# Minibinder substitutions against a DNA starvation/stationary phase protection protein

The target was a DNA starvation/stationary phase protection protein from a Pseudobdellovibrionaceae bacterium.

Target sequence: MQTQISTKEKKMNQKAKSAIKAKTGTTSTERLQHFLADSFVLYMKTYAVHWNYQGPKFFAVHKLTEEQYTEMAKAIDELAERIRAKRDEAPFSLAKMLQTADLDELNHDGGRSDRSVRNLADSHQALSMEATKAIEELDDEDPYTVDMLTARVGAHDKAAWMLRSLLA

Starting 75-residue binder: SDDALEEVAKAFAEAAEAMNKRYSEIWKAFKSNPNITPEEAAKKLEELEEEWDAFVEFFQRMFERVAEEEEEERQ

Predicted structure:
């Protein structure tokens, strides 16, 4: 009797200690959730520019944004799968992702002009900076997540550069 | 380093502008010439898209190479 109770208390104490440690430090899961929410906002904005863009740069913007939302769809799935691999819930609500995200939706333009293309470029830069900050905070605690975020830094830097180049 | 990325960006912008003009020309020709079939216009667009794919791949590699060189110089 006493030994069985002590064993259950020991397992519960270890679970409580793990939860406390997760609360007192930045966890890869918390960073992944935030970054995934921002990625969804940018994914939607990229579609909006793809659908609505008008002007003499149409072909280049249409092709580039198609490639970018296609690439982000893969990345979003990989991020969500990593969250699940770390035993946390993947997102299921757009409203909750918007509440989590720091990235703003497109303004009233709706993706029709070069201002929206610039918004996409700035958004990619913001995600690159967010991923870089997350990498620094995770350091050596979760090298697989660090590798994923490092790939995201490169992808977003490249996307921002290409979008800005079209606007020169 | 920043000058190198600016030069690559200019080359990318110029090539992209040329492709934007070719797209506009394909569309204009199709609208104004009844002898151009939808299939012929689609084929020209497919060729332009193939050129875009190769062009983008080339400039993405140039960006990556220049960015790697800047990181190495900082270290």

The site had two patches. Target residues from Pro56 to Glu67 formed a loop and helix facing binder Met19, Asn20 and Tyr23 on helix 1, and Leu48, Glu49, Trp52 and Asp53 on helix 2. The target helix spanning Gly154 to Leu166 faced binder Val8, Ala9 and Phe12 on helix 1, and Val56, Gln60, Phe63 and Glu64 on helix 2.

All structures and outcomes were computed, and none was checked experimentally. Each round modified the current lead, meaning the best design so far, and every substitution was in the binder.

## 1. Trp52→Tyr/Phe63→Leu

The predicted change in binding was a large decrease. Trp52 had covered target Phe59, Ala60, Lys63 and Leu64 and hydrogen-bonded to Glu67, while Phe63 had met target Asp157, Lys158 and Trp161. With both side chains smaller, no reliable pose emerged.

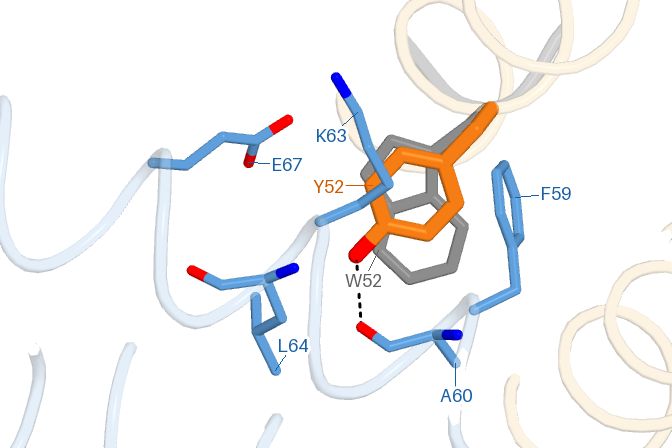
Trp52→Tyr beside target Phe59, Ala60, Lys63, Leu64 and Glu67, with the old side chain gray, the new one orange and target residues blue. Here and below, any dashes link polar atoms that lie close in one sampled model; the text goes by what most predictions agree on, which may be fewer bonds.

## 2. Val8→Asn/Glu49→Gln

This binder was expected to bind less avidly than the current lead. Asn8 still touched target Trp161, and Gln49 still met target Phe59 and Lys63. A polar amide against the indole, or the charge lost near the lysine, may have been responsible.

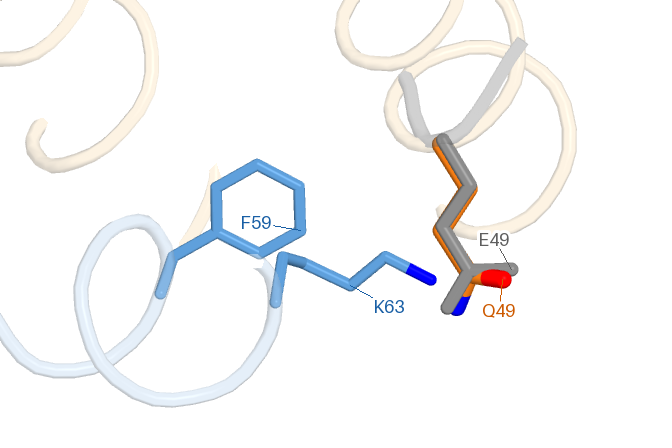
Glu49→Gln with target Phe59 and Lys63.

## 3. Ala9→Ile/Leu48→Ala

The model showed a large loss in affinity, and the binder could not be placed with confidence. Ala9 had rested against target Trp161, and Leu48 against target Phe59. Crowding at the first site and a gap at the second were both plausible.

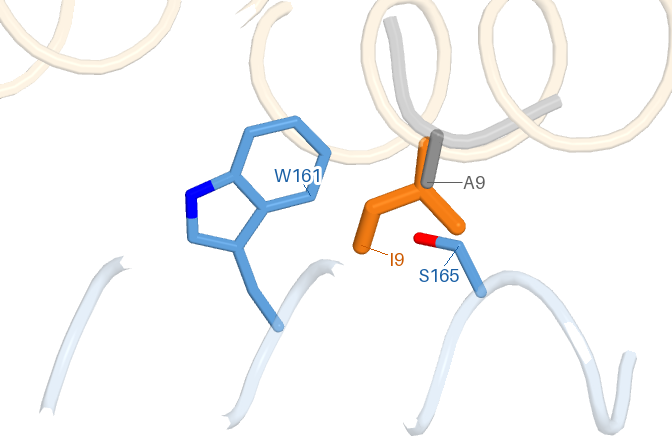
Ala9→Ile with target Trp161 and Ser165.

## 4. Asn20→Ser/Leu48→Ile

The pair was predicted to be strongly affinity-reducing. Ser20 kept the hydrogen bonds to the backbone of target Phe59 and Ala60 and added one to Lys57, but left Pro56. Ile48 still met target Phe59. Elsewhere, binder Ala9 moved from target Trp161 to Ser165, Tyr23 lost target Phe58, and Glu49 lost target Lys63, suggesting an unfavorable shift of the whole binder.

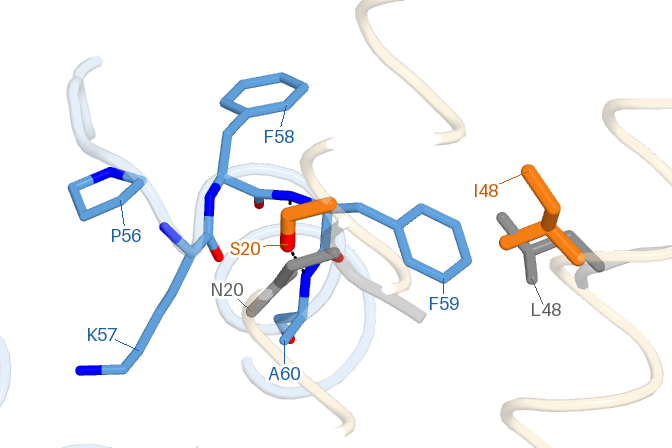
Asn20→Ser/Leu48→Ile with target Pro56 through Ala60.

## 5. Val8→Pro/Phe12→Tyr

Predicted binding was about on par with the current lead, which was retained. Pro8 stayed against target Trp161. Tyr12 preserved the ring's contacts with target Met162, Ser165 and Leu166 and added a hydrogen bond to the Met162 backbone, without a net benefit for the pair.

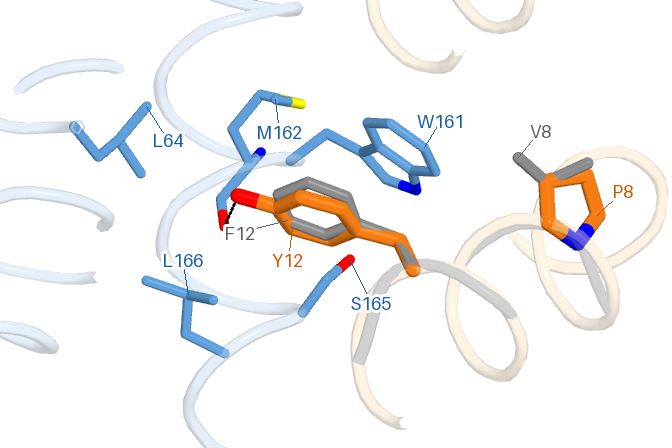
Val8→Pro/Phe12→Tyr with target Leu64, Trp161, Met162, Ser165 and Leu166.

## 6. Ala9→Tyr/Asp53→Asn

All told, this variant bound far more weakly in the model. Asn53 removed a like-charge pairing with target Glu67, which it now only grazed. Tyr9 still met target Trp161, but binder Glu49 lost target Lys63. The bulky ring may have displaced the binder, outweighing any electrostatic relief.

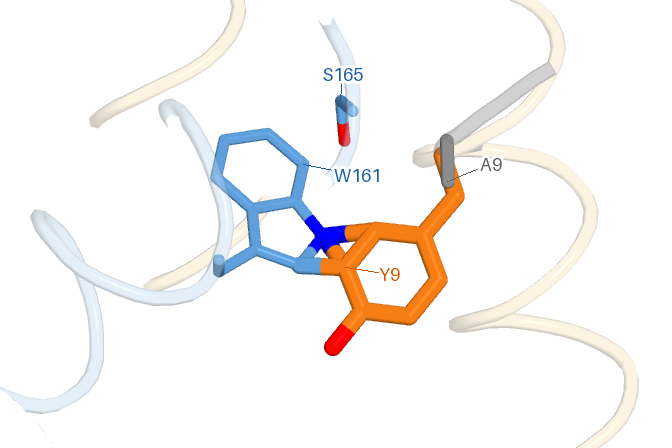
Ala9→Tyr with target Trp161 and Ser165.

## 7. Leu5→Phe/Asn20→Arg

Computed binding fell sharply, with no dependable pose. Leu5 had only brushed target Trp161, whereas Asn20 had nestled against target Pro56 and Lys57 while bonding to nearby backbone. A long, positive arginine probably suited that spot poorly, though Phe5 could have contributed.

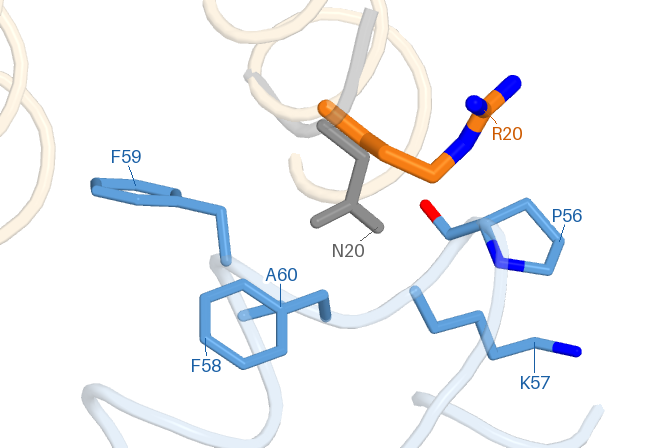
Asn20→Arg, overlaid on the earlier design's pose, with target Pro56 through Ala60.

## 8. Val8→Ile/Leu48→Ala

The prediction was for less avid binding than the current lead's. Ile8 maintained contact with target Trp161, but Ala48 scarcely reached target Phe59. Losing leucine's hydrophobic cover over that ring was the likelier cause.

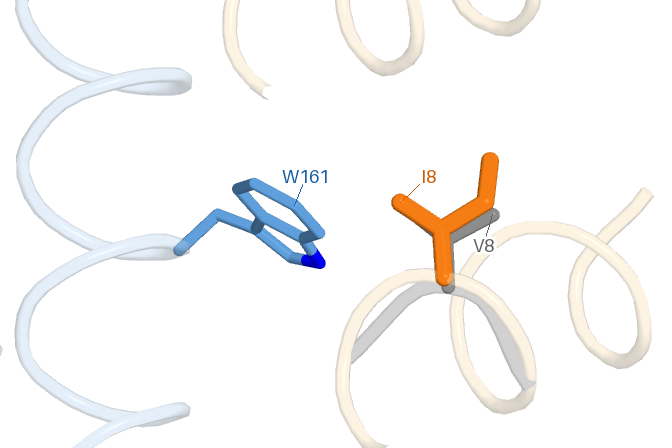
Val8→Ile with target Trp161.

## 9. Asn20→Glu/Trp52→Tyr

A large affinity loss was predicted, and the pose became uncertain. Glutamate lacks the amide with which Asn20 could donate hydrogen bonds, and tyrosine is smaller than the indole that had reached from target Phe59 to Glu67. Either could have unsettled this patch.

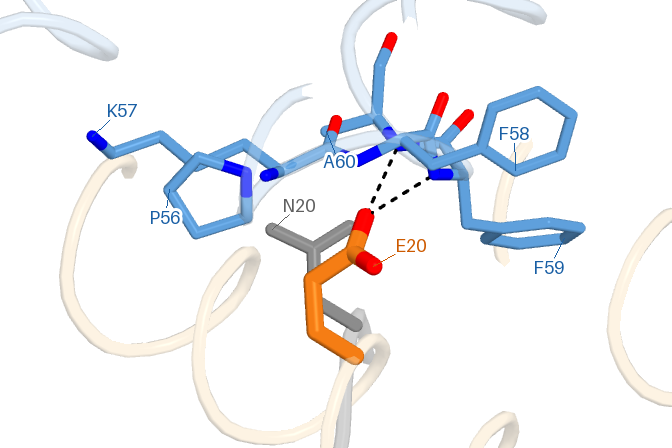
Asn20→Glu with target Pro56 through Ala60.

## 10. Gln60→Asp/Phe63→Asn

The model classed this pair as affinity-reducing. Asp60 gave up target Met162 and formed a salt bridge with target Lys158, but binder Glu64 lost its own bridge to that lysine. Asn63 retained only a glancing touch on target Trp161. The salt bridge had merely moved, apparently leaving the lost aromatic packing uncompensated.

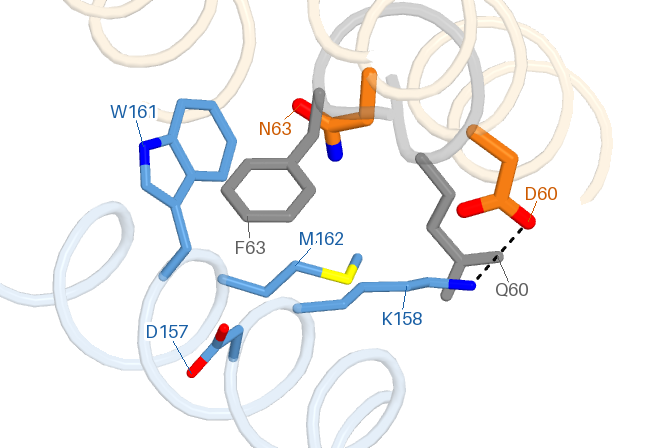
Gln60→Asp/Phe63→Asn with target Asp157, Lys158, Trp161 and Met162.

## 11. Ala9→Leu/Phe63→Leu

Modelled binding was worse than that of the current lead. Leu9 stayed on target Trp161, while Leu63 kept target Lys158 and exchanged Asp157 and Trp161 for Met162. Binder Val8 also lost target Trp161, and Val56 lost target Met162. Hydrophobicity alone seemed insufficient without the original shapes.

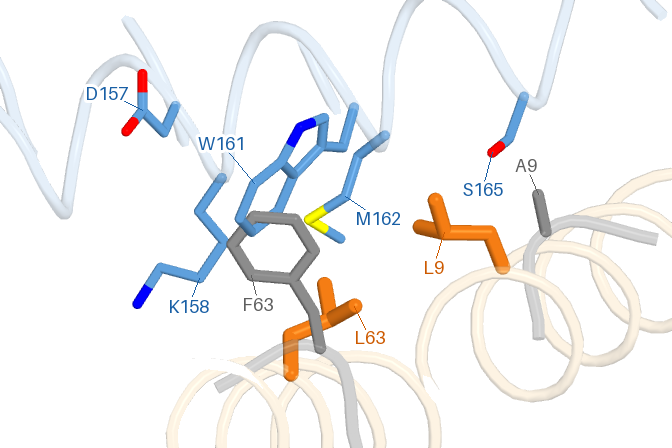
Ala9→Leu/Phe63→Leu with target Asp157, Lys158, Trp161, Met162 and Ser165.

## 12. Val8→Ala/Val56→Ile

Overall, this variant was predicted to bind more strongly, and it became the current lead. Ala8 still touched target Trp161, Ile56 still met target Met162, and binder Phe12 newly reached target Trp161. The smaller alanine may have let helix 1 settle closer, or isoleucine may have filled more space by the methionine. The two effects were not separated.

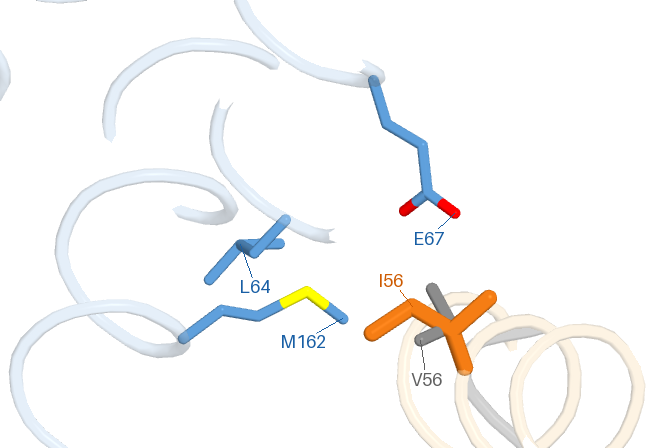
Val56→Ile with target Leu64, Glu67 and Met162.

## 13. Leu48→Ala/Phe63→Ile

The computed result was a steep decrease in binding from the new lead, with no trustworthy placement. Leu48 had covered target Phe59, and Phe63 had adjoined target Trp161. Trimming both probably weakened the two patches at once.

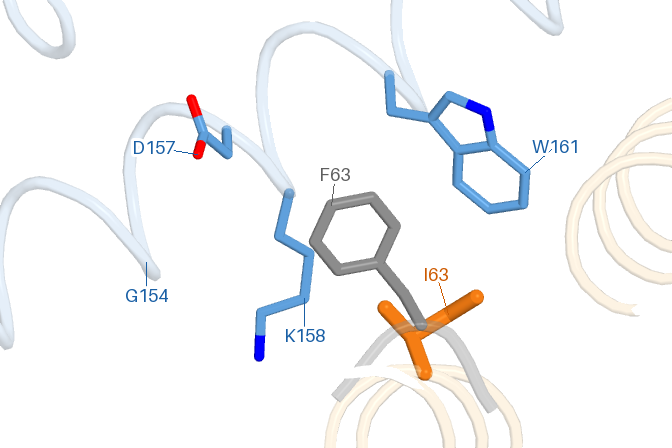
Phe63→Ile with target Gly154, Asp157, Lys158 and Trp161.

## 14. Asn20→Ser/Tyr23→Leu

This binder was expected to bind far less avidly, and its pose was unresolved. Tyr23 had lain against target Phe58 and Phe59, next to the backbone held by Asn20. Removing the ring while shortening the hydrogen-bonding side chain likely left that stretch poorly gripped.

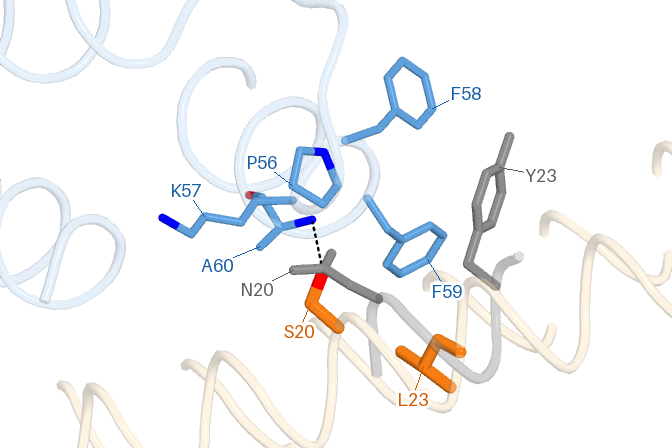
Asn20→Ser/Tyr23→Leu with target Pro56 through Ala60.

## 15. Phe12→Ala/Ala16→Val

The prediction showed a large loss in affinity. Phe12 had spanned target Trp161, Met162, Ser165 and Leu166, whereas Ala12 made no lasting contact. Val16 firmed up a marginal contact with target Leu166, and the binder's own Phe59 reached target Met162 and Ser165, but these evidently could not replace the missing ring.

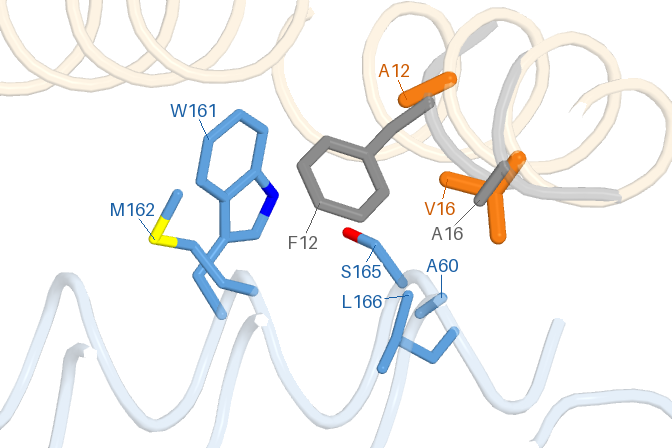
Phe12→Ala/Ala16→Val with target Ala60, Trp161, Met162, Ser165 and Leu166.

## 16. Glu49→Val/Phe63→Ile

These substitutions were computed to be strongly affinity-reducing. Val49 kept target Phe59 but lost Lys63, and Ile63 kept target Lys158 and Trp161 but lost Asp157. Both branched replacements had less reach, and valine also removed a negative charge near the lysine, any of which could have mattered.

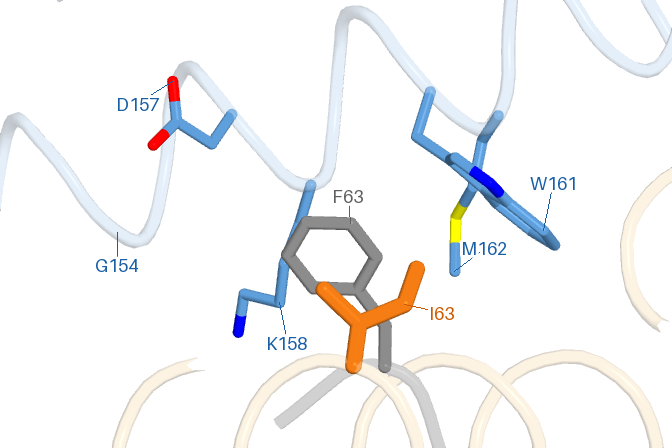
Phe63→Ile with target Gly154, Asp157, Lys158, Trp161 and Met162.

## 17. Gln60→Ala/Glu64→Asp

Predicted binding was better than that of the current lead, so both substitutions were carried forward. Binder Ala60 kept contact with target Lys158 while giving up Met162, and Asp64 preserved the salt bridge to Lys158. The contacts did not explain the gain, although shorter side chains have less flexibility to lose on binding.

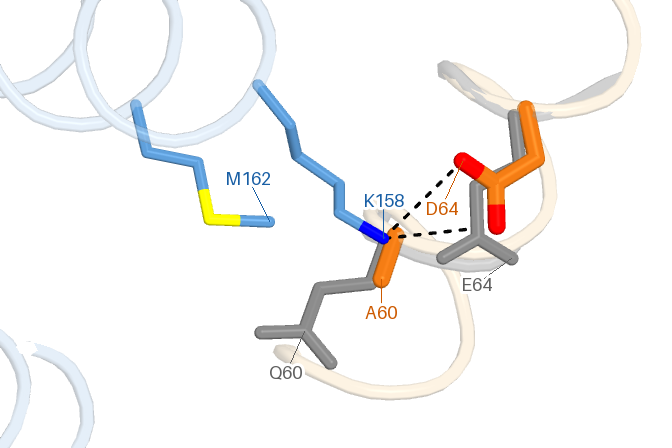
Gln60→Ala/Glu64→Asp with target Lys158 and Met162.

## 18. Asp3→Glu/Phe63→Tyr

On balance, this variant bound much like the current lead in the model and was not adopted. Position 3 stayed clear of the target with either acid. Tyr63 reproduced phenylalanine's contacts with target Asp157, Lys158 and Trp161, suggesting that the ring mattered and a hydroxyl was tolerated. Binder Ala60 lost its contact with target Lys158.

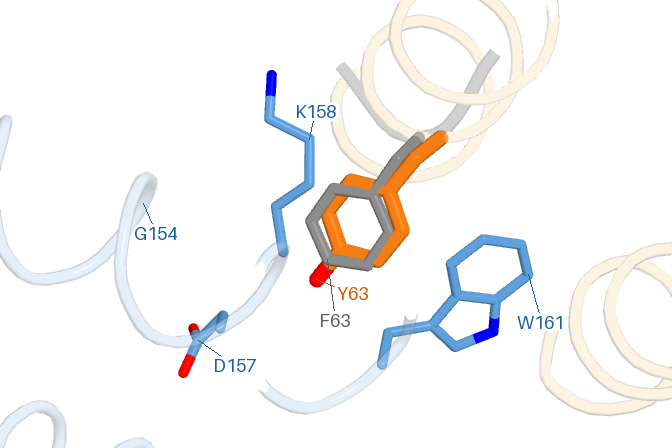
Phe63→Tyr with target Gly154, Asp157, Lys158 and Trp161.

## The final design and what the target favored

The best design came from round 17 and carried Val8→Ala/Val56→Ile/Gln60→Ala/Glu64→Asp. It was predicted to bind better than the starting design, with a confidently modelled interface.

Final binder: SDDALEEAAKAFAEAAEAMNKRYSEIWKAFKSNPNITPEEAAKKLEELEEEWDAFIEFFARMFDRVAEEEEEERQ

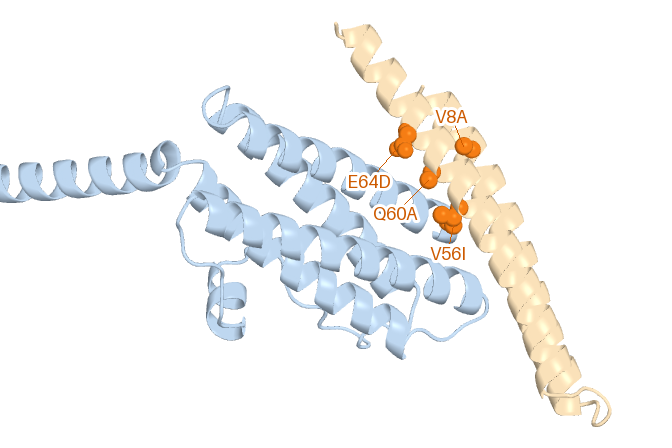
The final complex, with the target pale blue, the binder pale orange and side chains that differ from the start as orange spheres.

Because substitutions came in pairs, preferences at single positions remained inferences. Around target Phe59, the predictions favored keeping binder Trp52 for its broad indole and hydrogen bond, Tyr23 and Leu48 for hydrophobic cover, Asn20 for backbone hydrogen bonds, and Glu49 near target Lys63.

Around target Trp161 and Met162, they favored aromatic rings at binder positions 12 and 63, where tyrosine appeared about as acceptable as phenylalanine. The preferred surroundings were alanine at binder positions 8, 9 and 60, isoleucine at 56, and aspartate at 64 to pair with target Lys158.

The predictions argued against enlarging binder Ala9, replacing Asn20, shortening Leu48, removing the charge of Glu49, shrinking the interface's aromatic side chains, or giving up their packing for a new polar contact.